# An antibody Fv against an Activator of Hsp90 ATPase 1 family protein

The target is an Activator of Hsp90 ATPase 1 family protein from Micrococcales, possibly a single domain of it. All structures and outcomes here come from a prediction model rather than measurement, and real binding may differ.

Target sequence: MPTYDVAVARLVEAPVGRVWAAWTTPEDLRAWWGPTGFTCPRAEVDLRVGGRIAVTMRAPQEWGGFEQHSAWTIIEASAPTLLRYVFRFTDADGWAITPAQAGIPAEGVPDEGRHEVLLTDLGDGRTELRMTEHGYTTTDARDMSRTGLEQCLDKLTALVETGRAERPAGAA

Starting Fv: VH: QITLKESGPTLVKPTQTLTLTCTFSGFSSDDPFVVLSWIRQPPGKALEWLASIAYKDFKNYNPSLKSRLTVTKDTSKNQVVLTMTNMDPVDTATYYCARSYFLPFGYWGQGTLVTVSS VL: DIQMTQSPSSLSTSVGDRVTITCRASQDVDIMLAWYQQKPGKAPKLLIYDAKHLYSGVASRFSGSGSGTDFTFTISSLQPEDVATYFCQQSRKLPYTFGQGTKLEIK

Numbering is sequential along each chain. Antibody residues are marked VH or VL, and all others belong to the target.

In the starting design, VH F33 of CDR-H1 nestles among target F38, M57, F66, Q68 and I104. CDR-H2 lies along target E62 to F66, gathering around W63 with VH V35 and VL Y96. CDR-H3, VL Y49 and CDR-L2 face the target helix running from M144 to D154.

## 1. VH position 55

The edit is Y to L at position 55 in CDR-H2, where the tyrosine rests against target F66. The predicted affinity of this variant trails the parent's by a wide margin, so the tyrosine stays. Leucine finds no lasting contact with the target, probably because it lacks the reach and flat face needed to meet that ring.

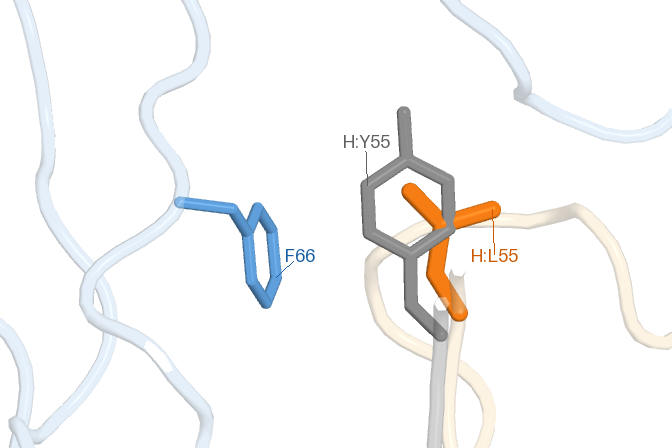
Y (gray) to L (orange) at VH position 55, beside target F66 (blue). The close-ups each come from a single predicted structure, whose polar contacts are dashed; a bond that most other predictions lack is treated as absent in the text.

## 2. VL position 53

The edit is H to Q at position 53 in CDR-L2. The histidine lies against target E150 and D154, hydrogen bonding to the latter. The Fv bearing glutamine is expected to engage the target far less tightly than the parent does, and is dropped. No reliable pose emerges, so we can only suspect that the imidazole suits this acidic patch better than a flexible amide.

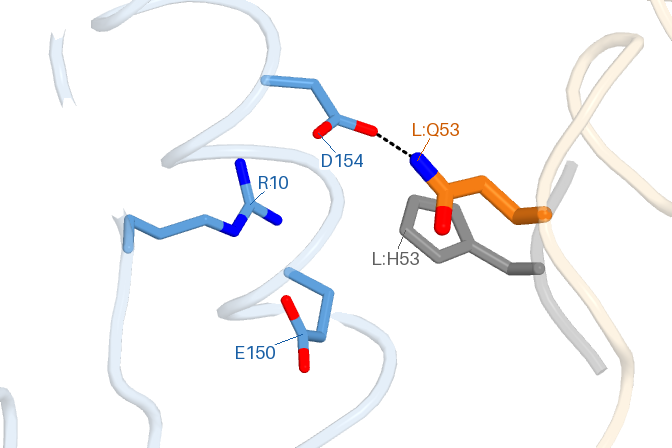
H to Q at VL position 53, with target R10, E150 and D154.

## 3. VH position 32

The edit is P to A at position 32 in CDR-H1, where proline contacts target F66 and G103. With alanine, the modelled association seems to improve, and this variant becomes the parent. Alanine keeps those contacts and adds a main-chain hydrogen bond with the backbone of G103. Removing the proline ring frees an amide NH and relaxes the loop, either of which could allow that bond.

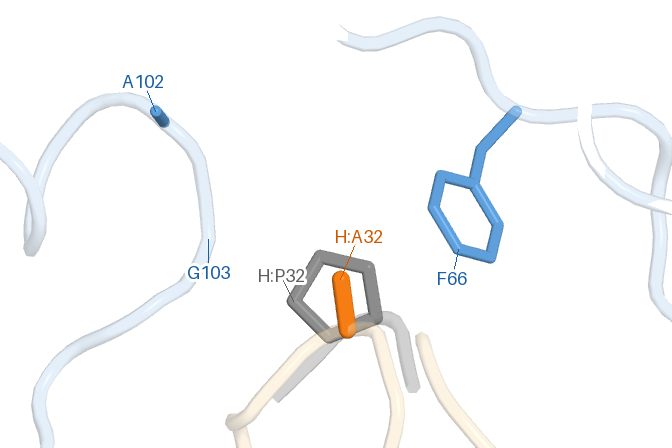
P to A at VH position 32, with target F66, A102 and G103.

## 4. VH position 102

The edit is F to L at position 102 in CDR-H3, whose ring touches target P35 and F38. For predicted binding, the edit is essentially inconsequential, and the parent stands. Leucine keeps P35, loses F38 and shows a backbone hydrogen bond to target Q151, so loss and gain may cancel.

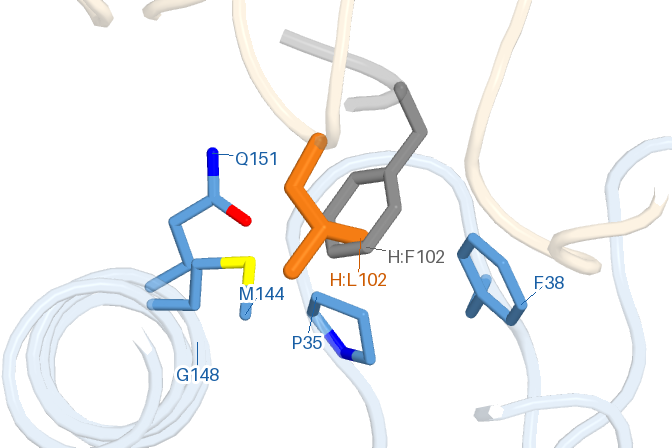
F to L at VH position 102, with target P35, F38 and Q151.

## 5. VH position 33

The edit is F to D at position 33, replacing the ring held among target F38, M57, F66, Q68 and I104. The computed affinity falls far below the parent's, and the edit is discarded. Aspartate touches only target I104 and P105, while VL Y96 gains a hydrogen bond to W63. The likely cost is vacating a largely hydrophobic pocket and putting a charge beside it.

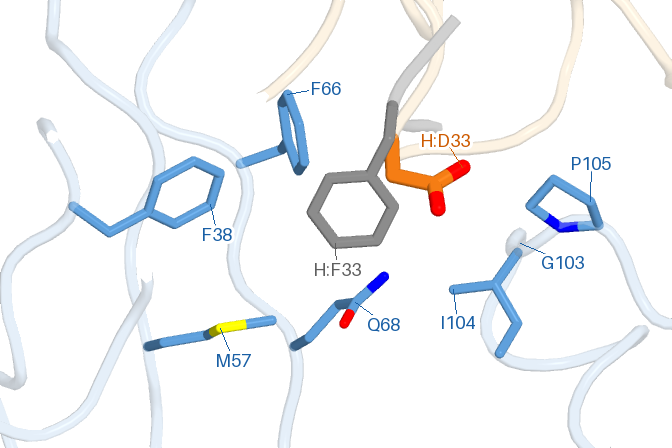
F to D at VH position 33, with target F38, M57, F66, I104 and P105.

## 6. VH position 103

The edit is L to V at position 103 in CDR-H3, where leucine leans on target T147. The Fv bearing valine is predicted to engage the target more tightly, and becomes the parent. Valine only grazes T147 and Q151, and VL S56 loses a hydrogen bond to target D143, but VH F102 now settles against T147 and G148. The benefit may be indirect, with the shorter side chain letting its neighbour approach the helix.

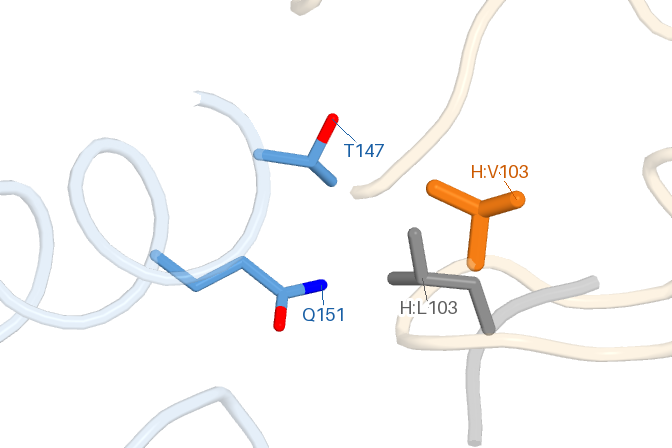
L to V at VH position 103, with target T147 and Q151.

## 7. VH position 33

The edit is F to S at position 33, which in this parent contacts target F38, M57, Q68 and I104. With serine, the predicted association seems to deteriorate, so phenylalanine stays. Serine merely brushes I104, and VH F102 loses T147. Since an uncharged replacement also costs, the missing bulk probably matters in itself.

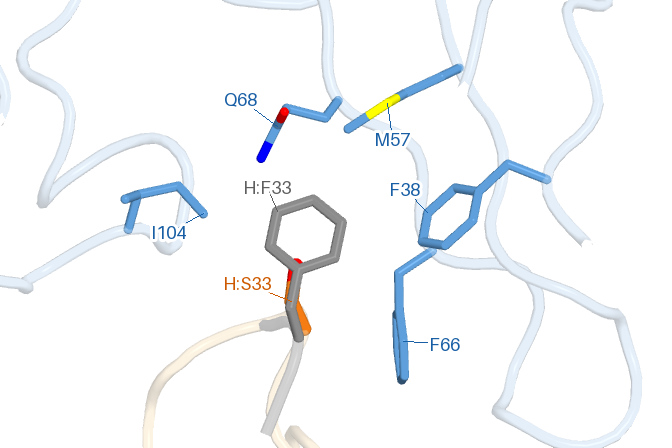
F to S at VH position 33, with target F38, M57, Q68 and I104.

## 8. VH positions 28, 33, 99 and 101

This variant combines S to G at position 28, F to L at position 33, R to N at position 99 and Y to F at position 101. In the parent, VH S28 skims target P105 and VH F33 fills its pocket. VH Y101 rests on target M144, which VH R99 just reaches.

For computed binding, the combination is harmful, and none of it is kept. VH G28 and VH N99 make no stable contact, while VH F101 touches P105 and M144. VH L33 meets F38, F66 and I104 and makes a backbone bond with G103, but lacks M57 and Q68. Elsewhere, VH D31 gains I104, VL S56 regains D143, and VH F102 loses T147. An underfilled pocket is plausible, though no edit is isolated.

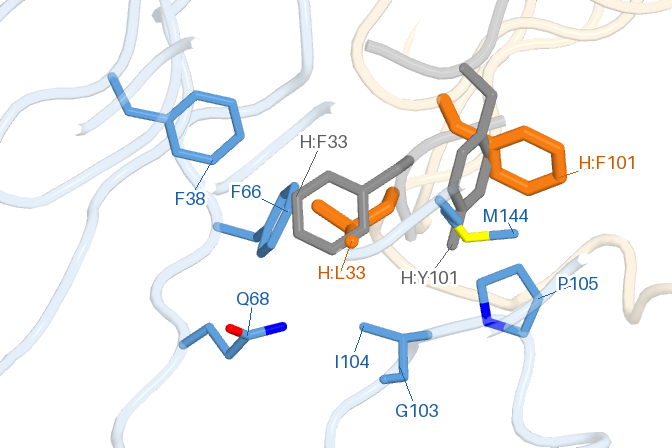
F to L at VH position 33 and Y to F at VH position 101, with target F38, F66, I104, P105 and M144.

## 9. VH positions 33, 60, 101 and 102

The edits are F to H at position 33, N to W at position 60, Y to F at position 101 and F to L at position 102. VH F33 occupies the pocket, and VH N60 touches target W63 and bonds to the backbone of E62. VH Y101 contacts M144, while VH F102 spans P35, M144, T147 and G148, with a backbone bond to Q151.

This variant is expected to engage the target much less tightly than the parent, and is set aside. Its placement is too uncertain for contacts to explain the loss or single out an edit.

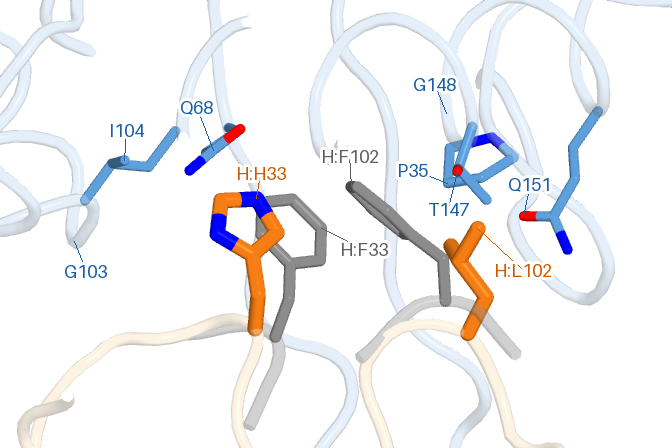
F to L at VH position 102 and F to H at VH position 33, overlaid on the parent's pose, with target P35, Q68, I104 and T147.

## 10. VH position 52

The edit is S to M at position 52 in CDR-H2, where serine touches target W63. With methionine, the modelled association seems to hold, and the parent is retained. Methionine also contacts W63, but VH A54, VH N60 and VL Y96 no longer pack against it. The larger side chain apparently replaces its neighbours' contribution without adding to it.

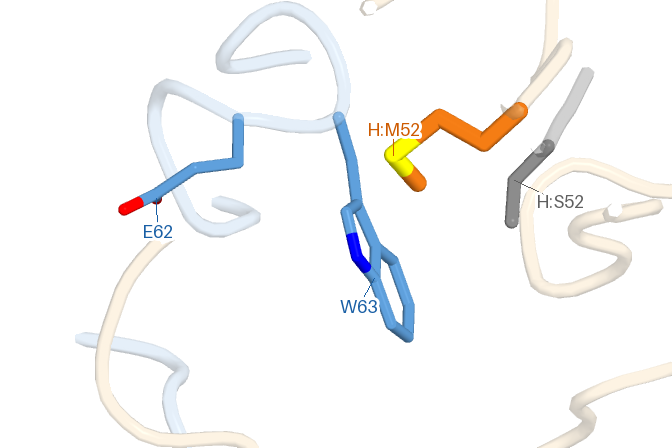
S to M at VH position 52, with target E62 and W63.

## 11. VH position 32

The edit is A to P at position 32, restoring the starting residue. Alanine touches target F66 and G103 and bonds to the latter's backbone. The predicted affinity conferred by proline lags far behind the parent's, so alanine stays. Proline keeps the packing but loses the hydrogen bond, and VH F102 comes off T147. This supports the idea that the backbone bond is what favors alanine.

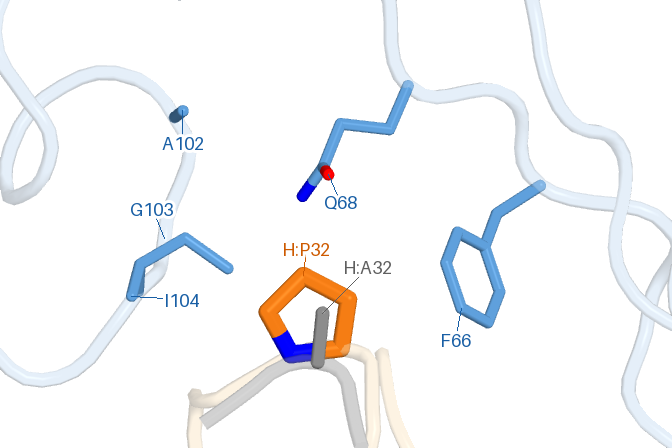
A to P at VH position 32, with target F66, G103 and I104.

## 12. VH position 60

The edit is N to K at position 60 in CDR-H2. Asparagine touches target W63 and hydrogen bonds to the backbone of E62. For predicted binding, lysine is detrimental, and it is not kept. It lies against E62 and W63 with neither that bond nor a salt bridge, and VL L94 loses E62. A short, well-placed amide seems worth more here than a nearby opposite charge.

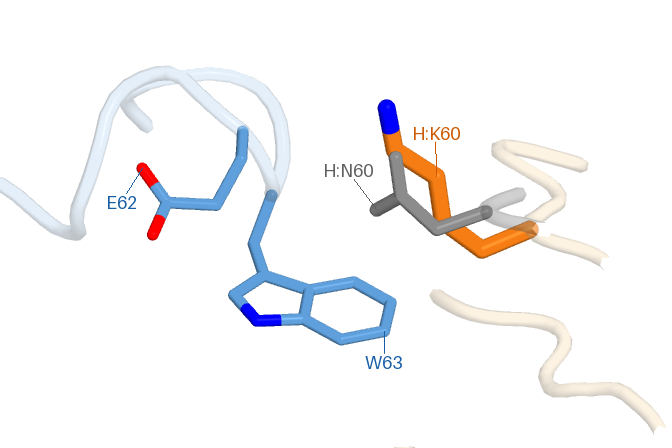
N to K at VH position 60, with target E62 and W63.

## 13. VL positions 49, 50, 94 and 96

The edits are Y to F at position 49, D to T at position 50, L to K at position 94 and Y to F at position 96. VL Y49 contacts target T147, VL L94 contacts E62, and VL Y96 contacts W63. VL D50 hydrogen bonds to target T36 and Q151, close to the like charge of D154.

The computed affinity of this variant falls well short of the parent's, a large loss, and it is dropped. VL F49 touches T147 and E150, VL T50 bonds to D154, and VL K94 forms a salt bridge with E62. However, the bonds to T36 and Q151 disappear, and VL F96 scarcely reaches W63. Those losses may outweigh the gains, though the edits cannot be separated.

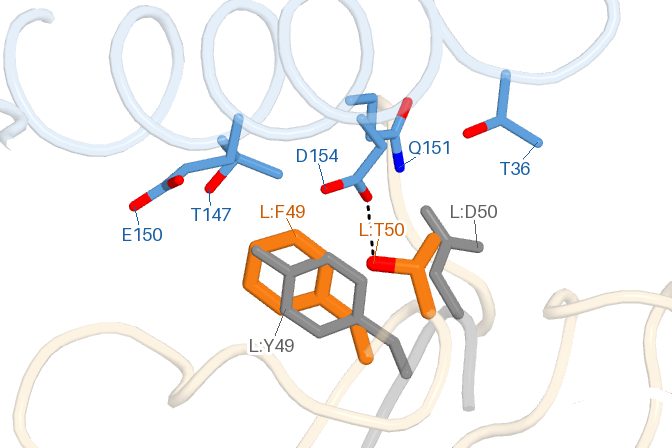
D to T at VL position 50 and Y to F at VL position 49, with target T36, T147, E150, Q151 and D154.

## 14. VL position 49

The edit is Y to Q at position 49, a framework site resting on target T147. The Fv bearing glutamine is predicted to hold the target far less tightly than the parent, so tyrosine stays. Glutamine hardly meets T147, VL D50 loses its hold on T36, and VH F102 loses its backbone bond to Q151. The ring probably braces the neighbouring loops of both chains.

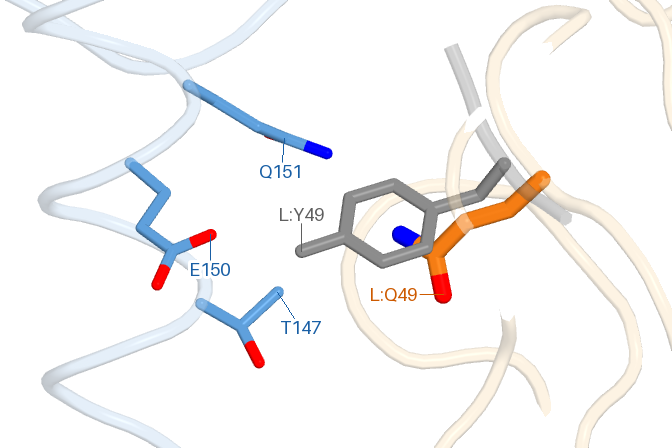
Y to Q at VL position 49, with target T147, E150 and Q151.

## 15. VH positions 28, 58 and 102, and VL position 94

The VH edits are S to H at position 28, F to H at position 58 and F to L at position 102, joined in VL by L to T at position 94. VH S28 skims target P105, and VH F58 covers E62, W63 and G64. VH F102 sits between P35 and the helix, and VL L94 touches E62.

With these edits, the predicted association seems to improve, and all are carried forward. VH H28 lies against P105 and A106, and VH H58 bonds to the backbone of Q61 while keeping W63 and G64. VH L102 retains P35, T147 and the Q151 bond. VL T94 only grazes E62, and VH positions 52, 54 and 60 lose W63. The histidines are plausible contributors, since the leucine alone was neutral in an earlier parent, but neither is tested separately.

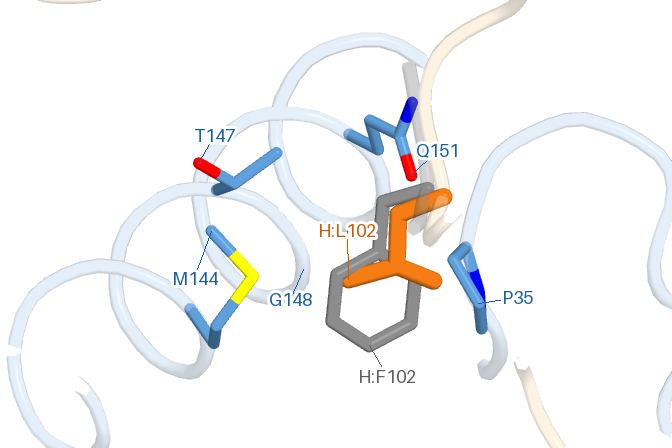
F to L at VH position 102, with target P35, M144, T147, G148 and Q151.

## The resulting design

Variant 15 is the best overall, with predicted binding far better than the start's. It carries H28, A32, H58, L102 and V103 in VH, and T94 in VL.

Final Fv: VH: QITLKESGPTLVKPTQTLTLTCTFSGFHSDDAFVVLSWIRQPPGKALEWLASIAYKDHKNYNPSLKSRLTVTKDTSKNQVVLTMTNMDPVDTATYYCARSYLVPFGYWGQGTLVTVSS VL: DIQMTQSPSSLSTSVGDRVTITCRASQDVDIMLAWYQQKPGKAPKLLIYDAKHLYSGVASRFSGSGSGTDFTFTISSLQPEDVATYFCQQSRKTPYTFGQGTKLEIK

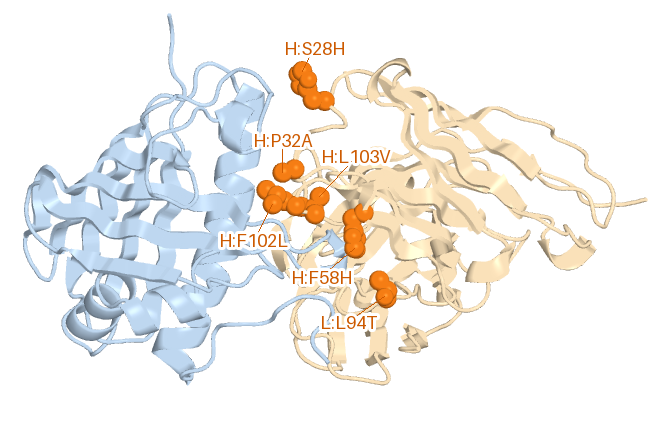
The final complex, with the target pale blue, the Fv pale orange and side chains that differ from the start as orange spheres.

## What this target wants

The predictions favor aromatic anchors: VH F33 in the pocket around target F38, M57 and I104, VH Y55 against F66, and VL Y49 against T147. They also favor well-placed hydrogen bonds, from VH A32 to the backbone of G103, VH N60 to the backbone of E62, and VL H53 to D154. Support for VL D50 and the histidines at VH positions 28 and 58 is less direct. In CDR-H3, compact valine is preferred to leucine at position 103, while position 102 accepts leucine or phenylalanine.

They argue against small or charged residues at VH position 33, proline at VH position 32, lysine at VH position 60, and replacing the rings of VH Y55, VL Y49 or VL H53 with non-aromatic side chains.